User: The target is a baseplate assembly protein from Pseudomonadota.

Target sequence: MYHALSAAADVMDASATSPAPGQVLVTVQSRTGDGTAPQALLDEVATILTNDDVRPLTDSVTVQSAKIVPYAIRGRVYTYAGTDSAVVMREALRSLQAYLDEAHRLGRDVPESAIKAKLFADGVQRVELESPAADIRISRTQAAYCTAIDIVHAGIDE

Starting minibinder sequence: DDEDEEEFEYIVEKFEEDMREFEEEFEEYGEDLDEEELERTRRGFIRTIFVLAFIVLFRVFPEFAEEFMELFREL

Folding the sequences together gives this model.
Amino acid sequence: MYHALSAAADVMDASATSPAPGQVLVTVQSRTGDGTAPQALLDEVATILTNDDVRPLTDSVTVQSAKIVPYAIRGRVYTYAGTDSAVVMREALRSLQAYLDEAHRLGRDVPESAIKAKLFADGVQRVELESPAADIRISRTQAAYCTAIDIVHAGIDE
Amino acid sequence: DDEDEEEFEYIVEKFEEDMREFEEEFEEYGEDLDEEELERTRRGFIRTIFVLAFIVLFRVFPEFAEEFMELFREL
Repeated sequence: MYHALSAAADVMDASATSPAPGQVLVTVQSRTGDGTAPQALLDEVATILTNDDVRPLTDSVTVQSAKIVPYAIRGRVYTYAGTDSAVVMREALRSLQAYLDEAHRLGRDVPESAIKAKLFADGVQRVELESPAADIRISRTQAAYCTAIDIVHAGIDE
Repeated sequence: DDEDEEEFEYIVEKFEEDMREFEEEFEEYGEDLDEEELERTRRGFIRTIFVLAFIVLFRVFPEFAEEFMELFREL
């Protein structure tokens, strides 16, 4: 048990689903990279799940890596006159990045409206989001991963 | 501190969602399985949830490891 716990430090998130009676599917998101779990991590999780220190599991448990759904963010931000646009943009991007880190979890949808909302820092007048064009729907065996952010200050507006 | 408490709450809510989703699917299974098979399936899933919660929580809260292991052995 305790040797397997060192691998636990590499697990960012995990989920369990039951695709059929008597079957349990365990999905593992790694802390590193885009969240894809390497086979070594999957093997260590499987070892913990089948450890004799605990009662045996059901007949069928399968351990797999999260399927990573990549997306990129592209858009434009307009700020109010009389504000420091550089400060406003920095805060908008900080807020967005914090949200994207939080959303990088199994089963966590990334709604287009949430992206817009996080870009609405104090001083932002309008956000025009080009990508993603629709909500990113994420199953419990998937995790979304943002590969690029291209948000520009497009002007001042009233 | 506050970040630890938020992470703990996220972990608990995440696995509560897994349990809720399982219960919905489990009601669908119940139409096709006998009582013993249903109980084995439910127990296996609950045990799996506890192990996964332990793995994730140990990363953030290693001080609970011994207490959690003892609770898990009762399952």

All structures and binding effects here are predicted by a model, not measured in experiments.

What does Y10L do to the starting binder?

Expert: Predicted affinity stays about the same, so the starting design remains the parent. Y10, on the binder's first helix, hydrogen-bonds to target D13 and rests against target R105 and R108. Leucine keeps none of this, and binder E7 loses its salt bridge to target R105. New contacts from binder F58 and A65 to target Y2 may compensate.

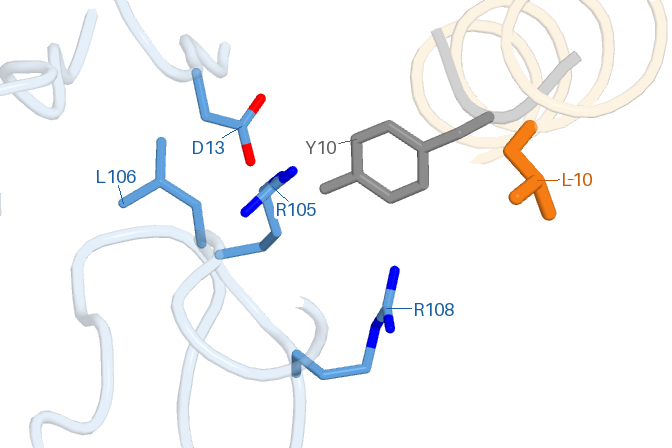
Y10L near target D13, R105 and R108, with the old side chain gray, the new one orange and target residues blue. The close-ups each come from a single predicted structure, whose polar contacts are dashed; the description keeps to bonds found in a majority of the models.

User: What about K14F+Y29V?

Expert: This design is predicted to bind far more weakly and is dropped. In the parent, K14 hydrogen-bonds to the backbone of target A14, while binder Y29 hydrogen-bonds to target S18 and A20 and lies against P21. Neither new side chain can form such bonds, which may matter, but the variant has no reliable placement and the two effects cannot be separated.

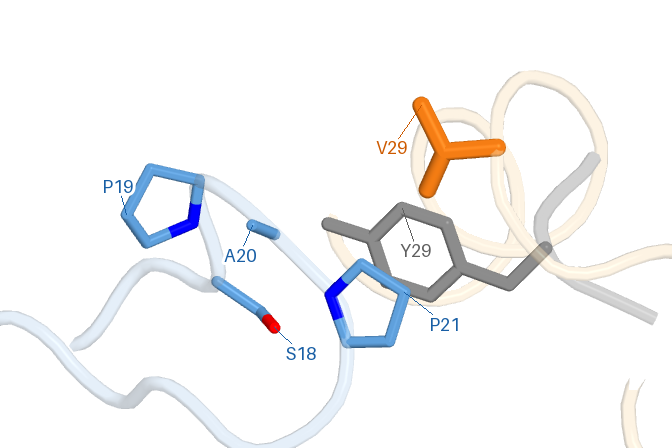
Y29V laid onto the parent's pose, beside target S18, P19, A20 and P21.

User: How does T48W fare?

Expert: Predicted affinity decreases sharply, so T48 stays. This small residue on the binder's second helix sits against target V24. The prediction cannot settle on a binding position for the variant, and a likely explanation is that tryptophan is too bulky for the space.

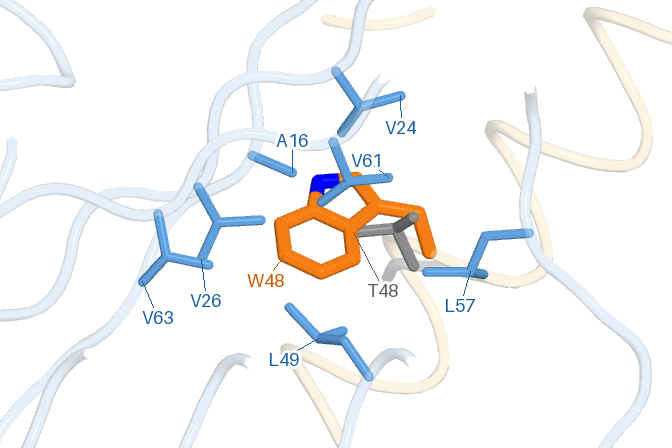
T48W overlaid on the parent's pose, among target residues including V24, V26, L49 and L57.

User: And E25L+F58L?

Expert: It comes out far behind in the prediction and is discarded. In the parent, E25 only grazes target S18, and F58 leans on target L5. The variant has no dependable pose, and those modest contacts explain neither the size of the drop nor which mutation causes it.

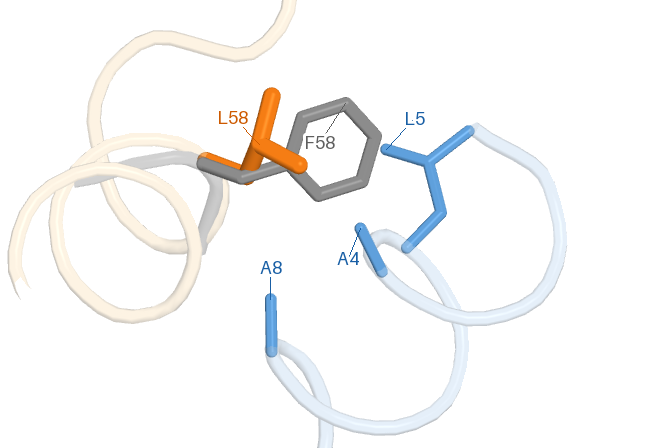
F58L beside target A4, L5 and A8.

User: What happens with E17L+E21F+L75V?

Expert: Affinity is expected to change little, and the parent stands. Binder F21 still touches target R140 but cannot keep the salt bridge that E21 makes there. Binder E25 forms one instead, perhaps offsetting the loss. Binder positions 17 and 75 give up only faint contacts with target R140 and R55, respectively.

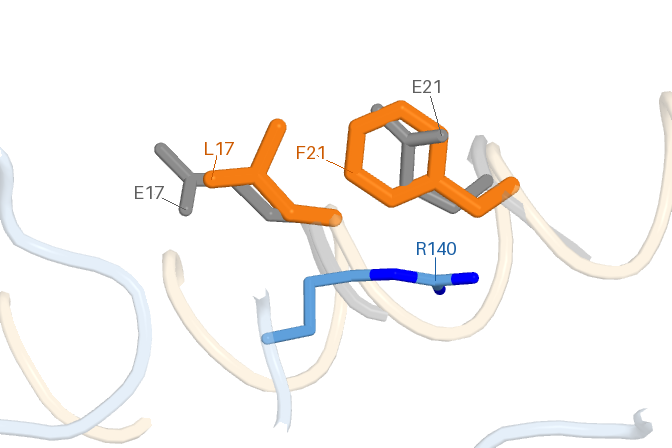
E21F and E17L next to target R140.

User: What is the effect of L52I?

Expert: It is predicted to bind about as well as the parent and is not adopted. Both side chains cover target A14, S15, A16 and V26, suggesting that this patch accepts either branching pattern. Some polar contacts shift or disappear elsewhere, with binder Y10 switching its hydrogen bond from target D13 to R108.

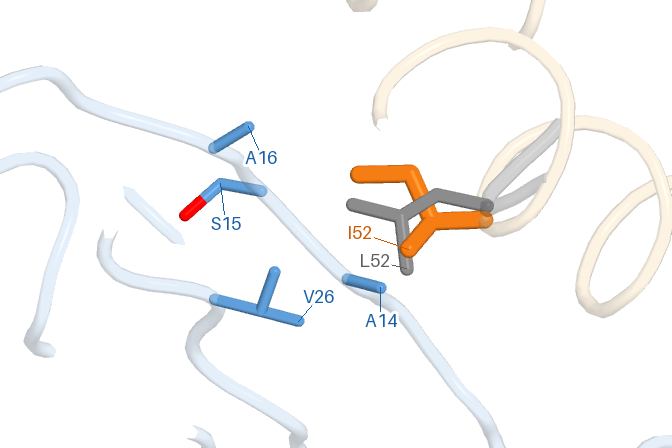
L52I with target A14, S15, A16 and V26.

User: How about T41H?

Expert: T41H is expected to enhance affinity, and this design becomes the parent. Threonine, on the binder's second helix, scarcely reaches target P21 and G22. Histidine lies against both and against target D59, and hydrogen-bonds to target S18, D59 and the G22 backbone. Its longer, polar ring probably suits these loops because it fills space while offering hydrogen-bonding partners.

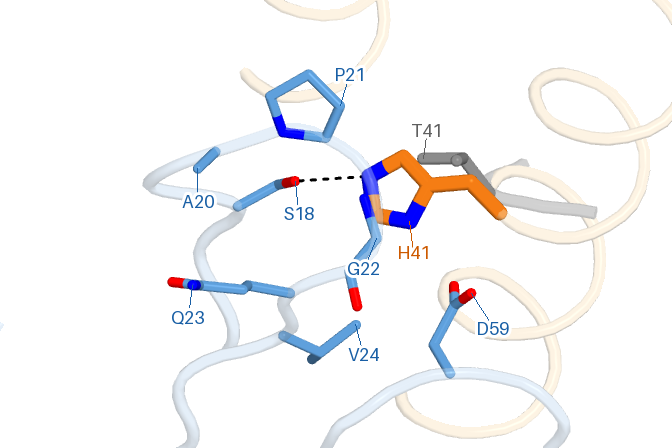
T41H among target residues including S18, P21, G22 and D59.

User: What does F15V+E25K do?

Expert: The pair is predicted to bind worse and is not kept. Binder F15 reaches target A14, whereas the shorter valine has no lasting contact. Binder K25, like the glutamate, only brushes the target loop around S18. Binder I55 and F58 also lose touch with target A8. Reduced nonpolar contact could explain the result, though the charge reversal may contribute.

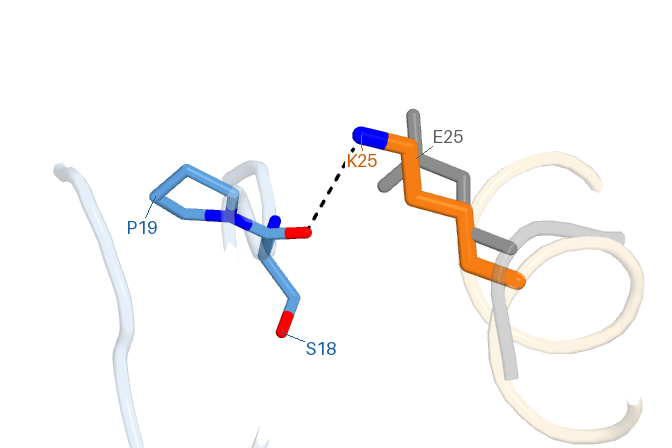
E25K near target S18 and P19.

User: And R40Y+F54Y+R59W?

Expert: Predicted affinity decreases, leaving the parent unchanged. Binder R40 touches target T58 and makes a backbone hydrogen bond with it, and Y40 does neither. Binder Y54 keeps the contact with target L5. Binder W59 leaves target R31 and sits on A8 and A9, hydrogen-bonding to the A8 backbone. Losing target T58 is a plausible cost, but no mutation is isolated.

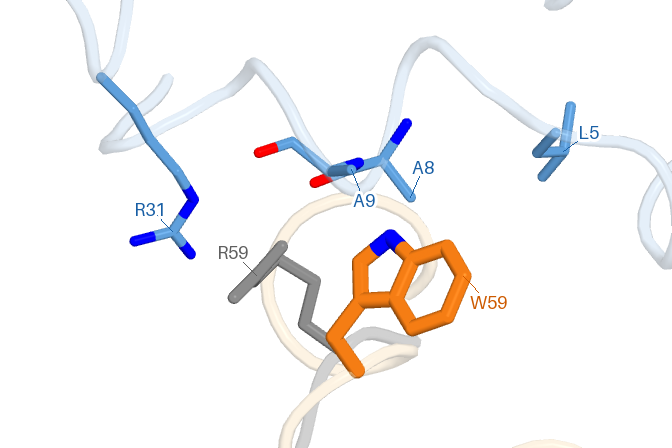
R59W with target L5, A8, A9 and R31.

User: Where does Y29W+V56L land?

Expert: It comes out ahead in the prediction, and both mutations join T41H in the parent. Binder W29 gives up the tyrosine's hydrogen bond to the backbone of target S18, but spreads over S18 as well as A20 and P21. Binder V56 only skims target V11 and A14, while L56 settles against target D13. Both larger side chains seem to improve the fit, and either could supply the gain.

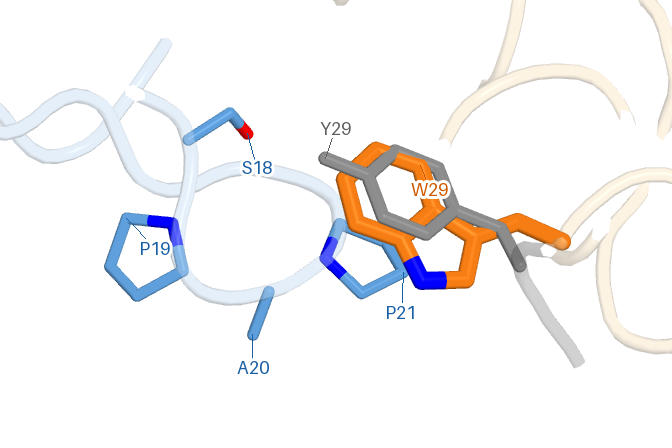
Y29W beside target S18, P19, A20 and P21.

User: What about V51L?

Expert: Predicted binding is essentially unchanged, so V51 stays. Either residue meets L49 on a target helix, and binder L52 now touches it too. Valine appears to be large enough for this hydrophobic contact.

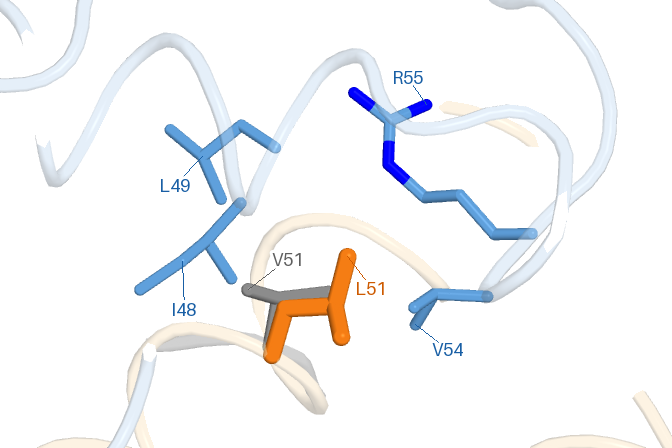
V51L near target I48, L49, V54 and R55.

User: How does F45M compare?

Expert: It is predicted to bind more weakly, and F45 is retained. Methionine touches the same target residues, A16, T17, S18 and V24, but neighboring binder H41 no longer rests against target Q23 and D59. The rigid ring may fill this surface and support the histidine better than a flexible chain does.

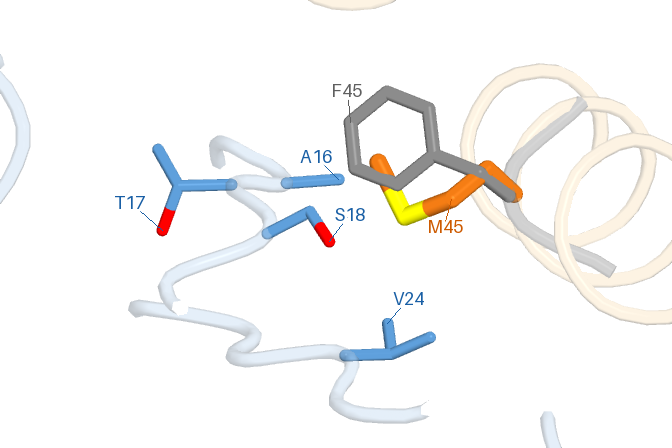
F45M with target A16, T17, S18 and V24.

User: What does L75V do on its own?

Expert: It comes out about level in the prediction and is not carried forward. L75, at the binder's C-terminus, has only a glancing contact with target R55, and valine has no stable one. Binder R47 also loses its hydrogen bond to the backbone of target R55, at no apparent cost.

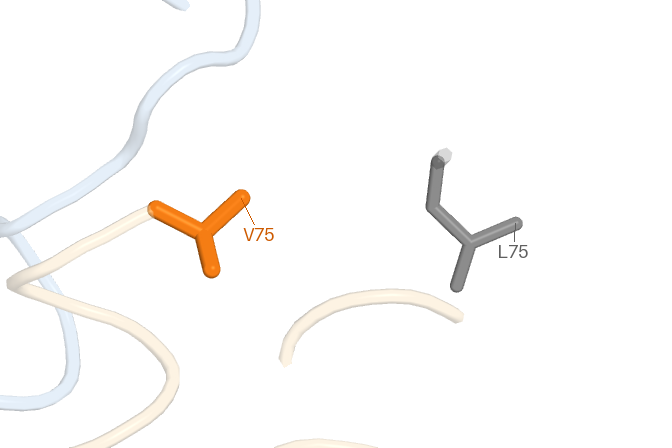
L75V, with the old binder laid onto the new pose and no target residue near enough to draw.

User: And D18N+R59G?

Expert: This pair is expected to reduce affinity and is set aside. Binder D18 forms a salt bridge with target R140 and a hydrogen bond to the backbone of target A16, and neutral N18 holds neither here. Glycine removes binder R59's contact with target R31 and its hydrogen bond to the backbone of target V11. Binder K14 also loses its bond to target A14. Either mutation could be responsible, and glycine may additionally loosen the helix.

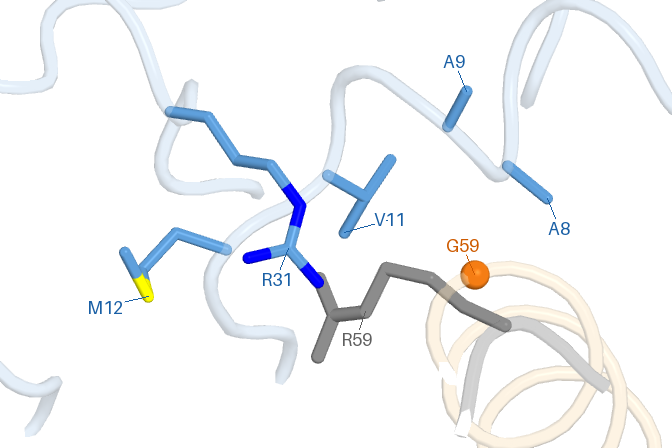
R59G near target A8, A9, V11, M12 and R31.

User: What comes of E21L+F54Y+F58K?

Expert: The design is predicted to bind more tightly, and all three mutations enter the parent. Binder L21 lies against target R140 just as E21 does, and binder K14 gains a backbone hydrogen bond with that arginine. Meanwhile, binder Y54 loses target L5, and binder K58 exchanges the phenylalanine's packing against target Y2 and L5 for marginal contact with L5 and S6. With so much contact lost, the structure does not readily explain the gain, and no single mutation can take the credit.

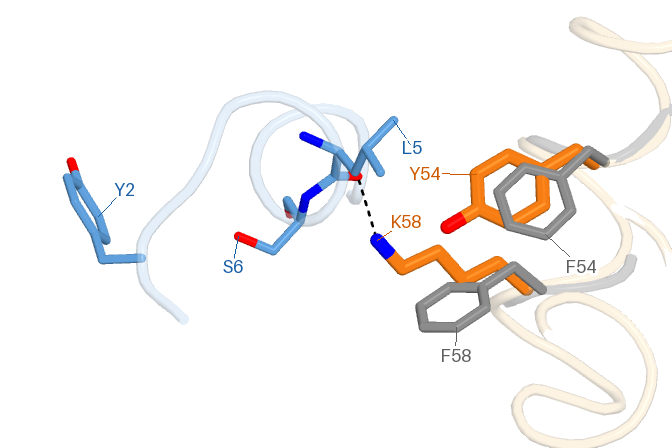
F58K and F54Y beside target Y2, L5 and S6.

User: What does D18N do alone?

Expert: It is predicted to bind worse, so D18 stays. Asparagine keeps the hydrogen bond to the backbone of target A16 but loses the one to target S15 and the salt bridge with R140. Binder K14, F15 and W29 also lose contacts with target R140, A14 and S18, respectively. Since aspartate and asparagine are nearly the same size, the negative charge is probably what matters.

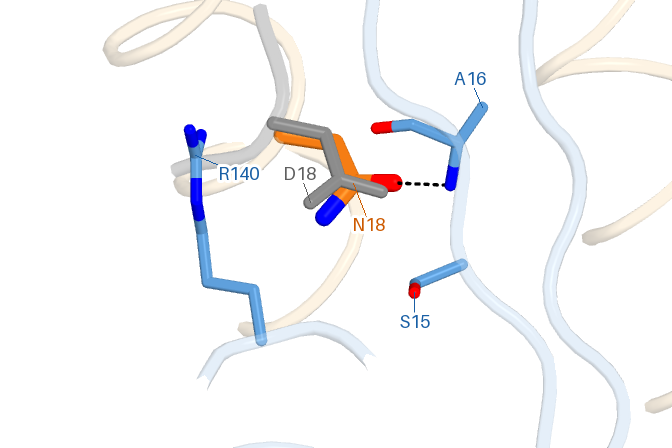
D18N with target S15, A16 and R140.

User: How does R47P+R59M fare?

Expert: It is expected to reduce affinity greatly and is rejected. Binder R47 lies against target R55, whereas P47 touches target L57. Binder M59 contacts target A9 but lacks the arginine's hydrogen bond to that backbone and its contact with target R31. Binder K14, F15 and D18 lose interactions too. Proline may distort the second helix and disturb the wider interface, although its effect is not separated from that of R59M.

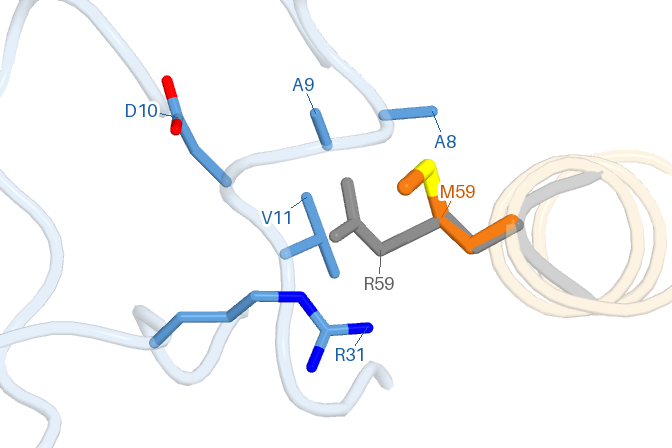
R59M near target A8, A9, D10, V11 and R31.

User: What about L75F?

Expert: Predicted affinity holds roughly steady, and the parent is kept. L75 has no persistent contact in the parent, while F75 makes a backbone hydrogen bond with target R55. Binder R47 also regains its contact with target L57 and its bond to the R55 backbone. These additions seem to count for little.

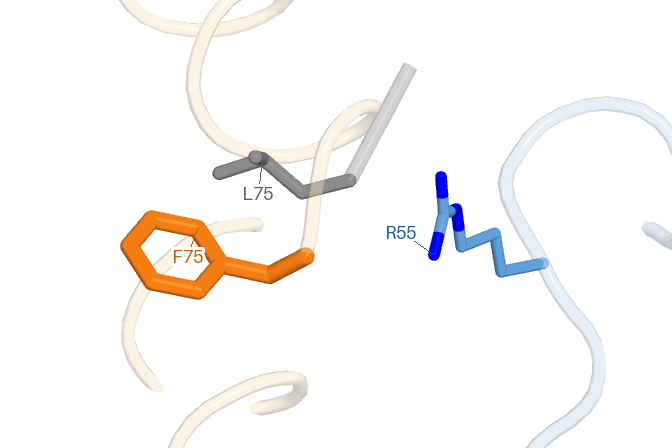
L75F next to target R55.

User: Which design is best overall?

Expert: The best carries E21L+Y29W+T41H+F54Y+V56L+F58K. It is predicted to bind far more tightly than the starting design, with a confidently modelled interface.

Its sequence: DDEDEEEFEYIVEKFEEDMRLFEEEFEEWGEDLDEEELERHRRGFIRTIFVLAYILLKRVFPEFAEEFMELFREL

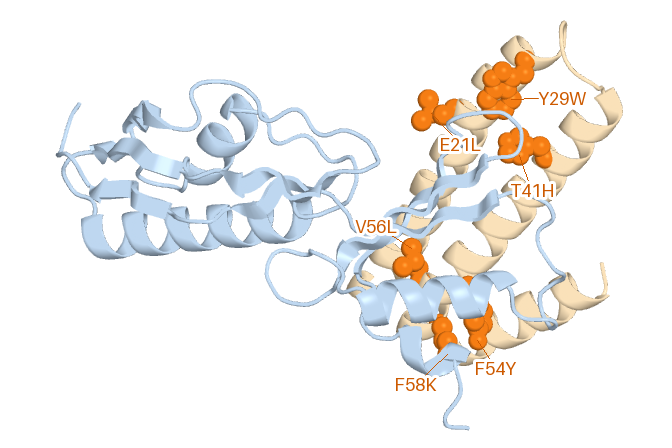
The whole final complex, with the target pale blue, the binder pale orange and side chains that differ from the start as orange spheres.

User: What does this target want from a binder?

Expert: The predictions favor a binder whose first two helices cover the target's strand and loop from D13 to G22, along with V24 and V26. At the center, they favor an aromatic ring at binder position 45, a small residue such as threonine at 48, and branched hydrophobic side chains at 51 and 52. Histidine at binder 41, hydrogen-bonding to the target loops, is the only mutation predicted to help on its own. Binder W29 over target P21 and binder L56 against target D13 are favored as a pair, while binder L21, Y54 and K58 are supported only as a group.

Among polar contacts, the predictions favor aspartate at binder 18, facing target R140. Binder K14, F15, R40, R47 and R59 look worth keeping, though they are replaced only in combinations. Binder positions 10 and 75 tolerate the substitutions tried.

The predictions argue against great bulk at binder 48, methionine at 45 and removing the charge at 18. Less directly, they also argue against shrinking the aromatic residue at binder 29 or putting proline into the helix at 47.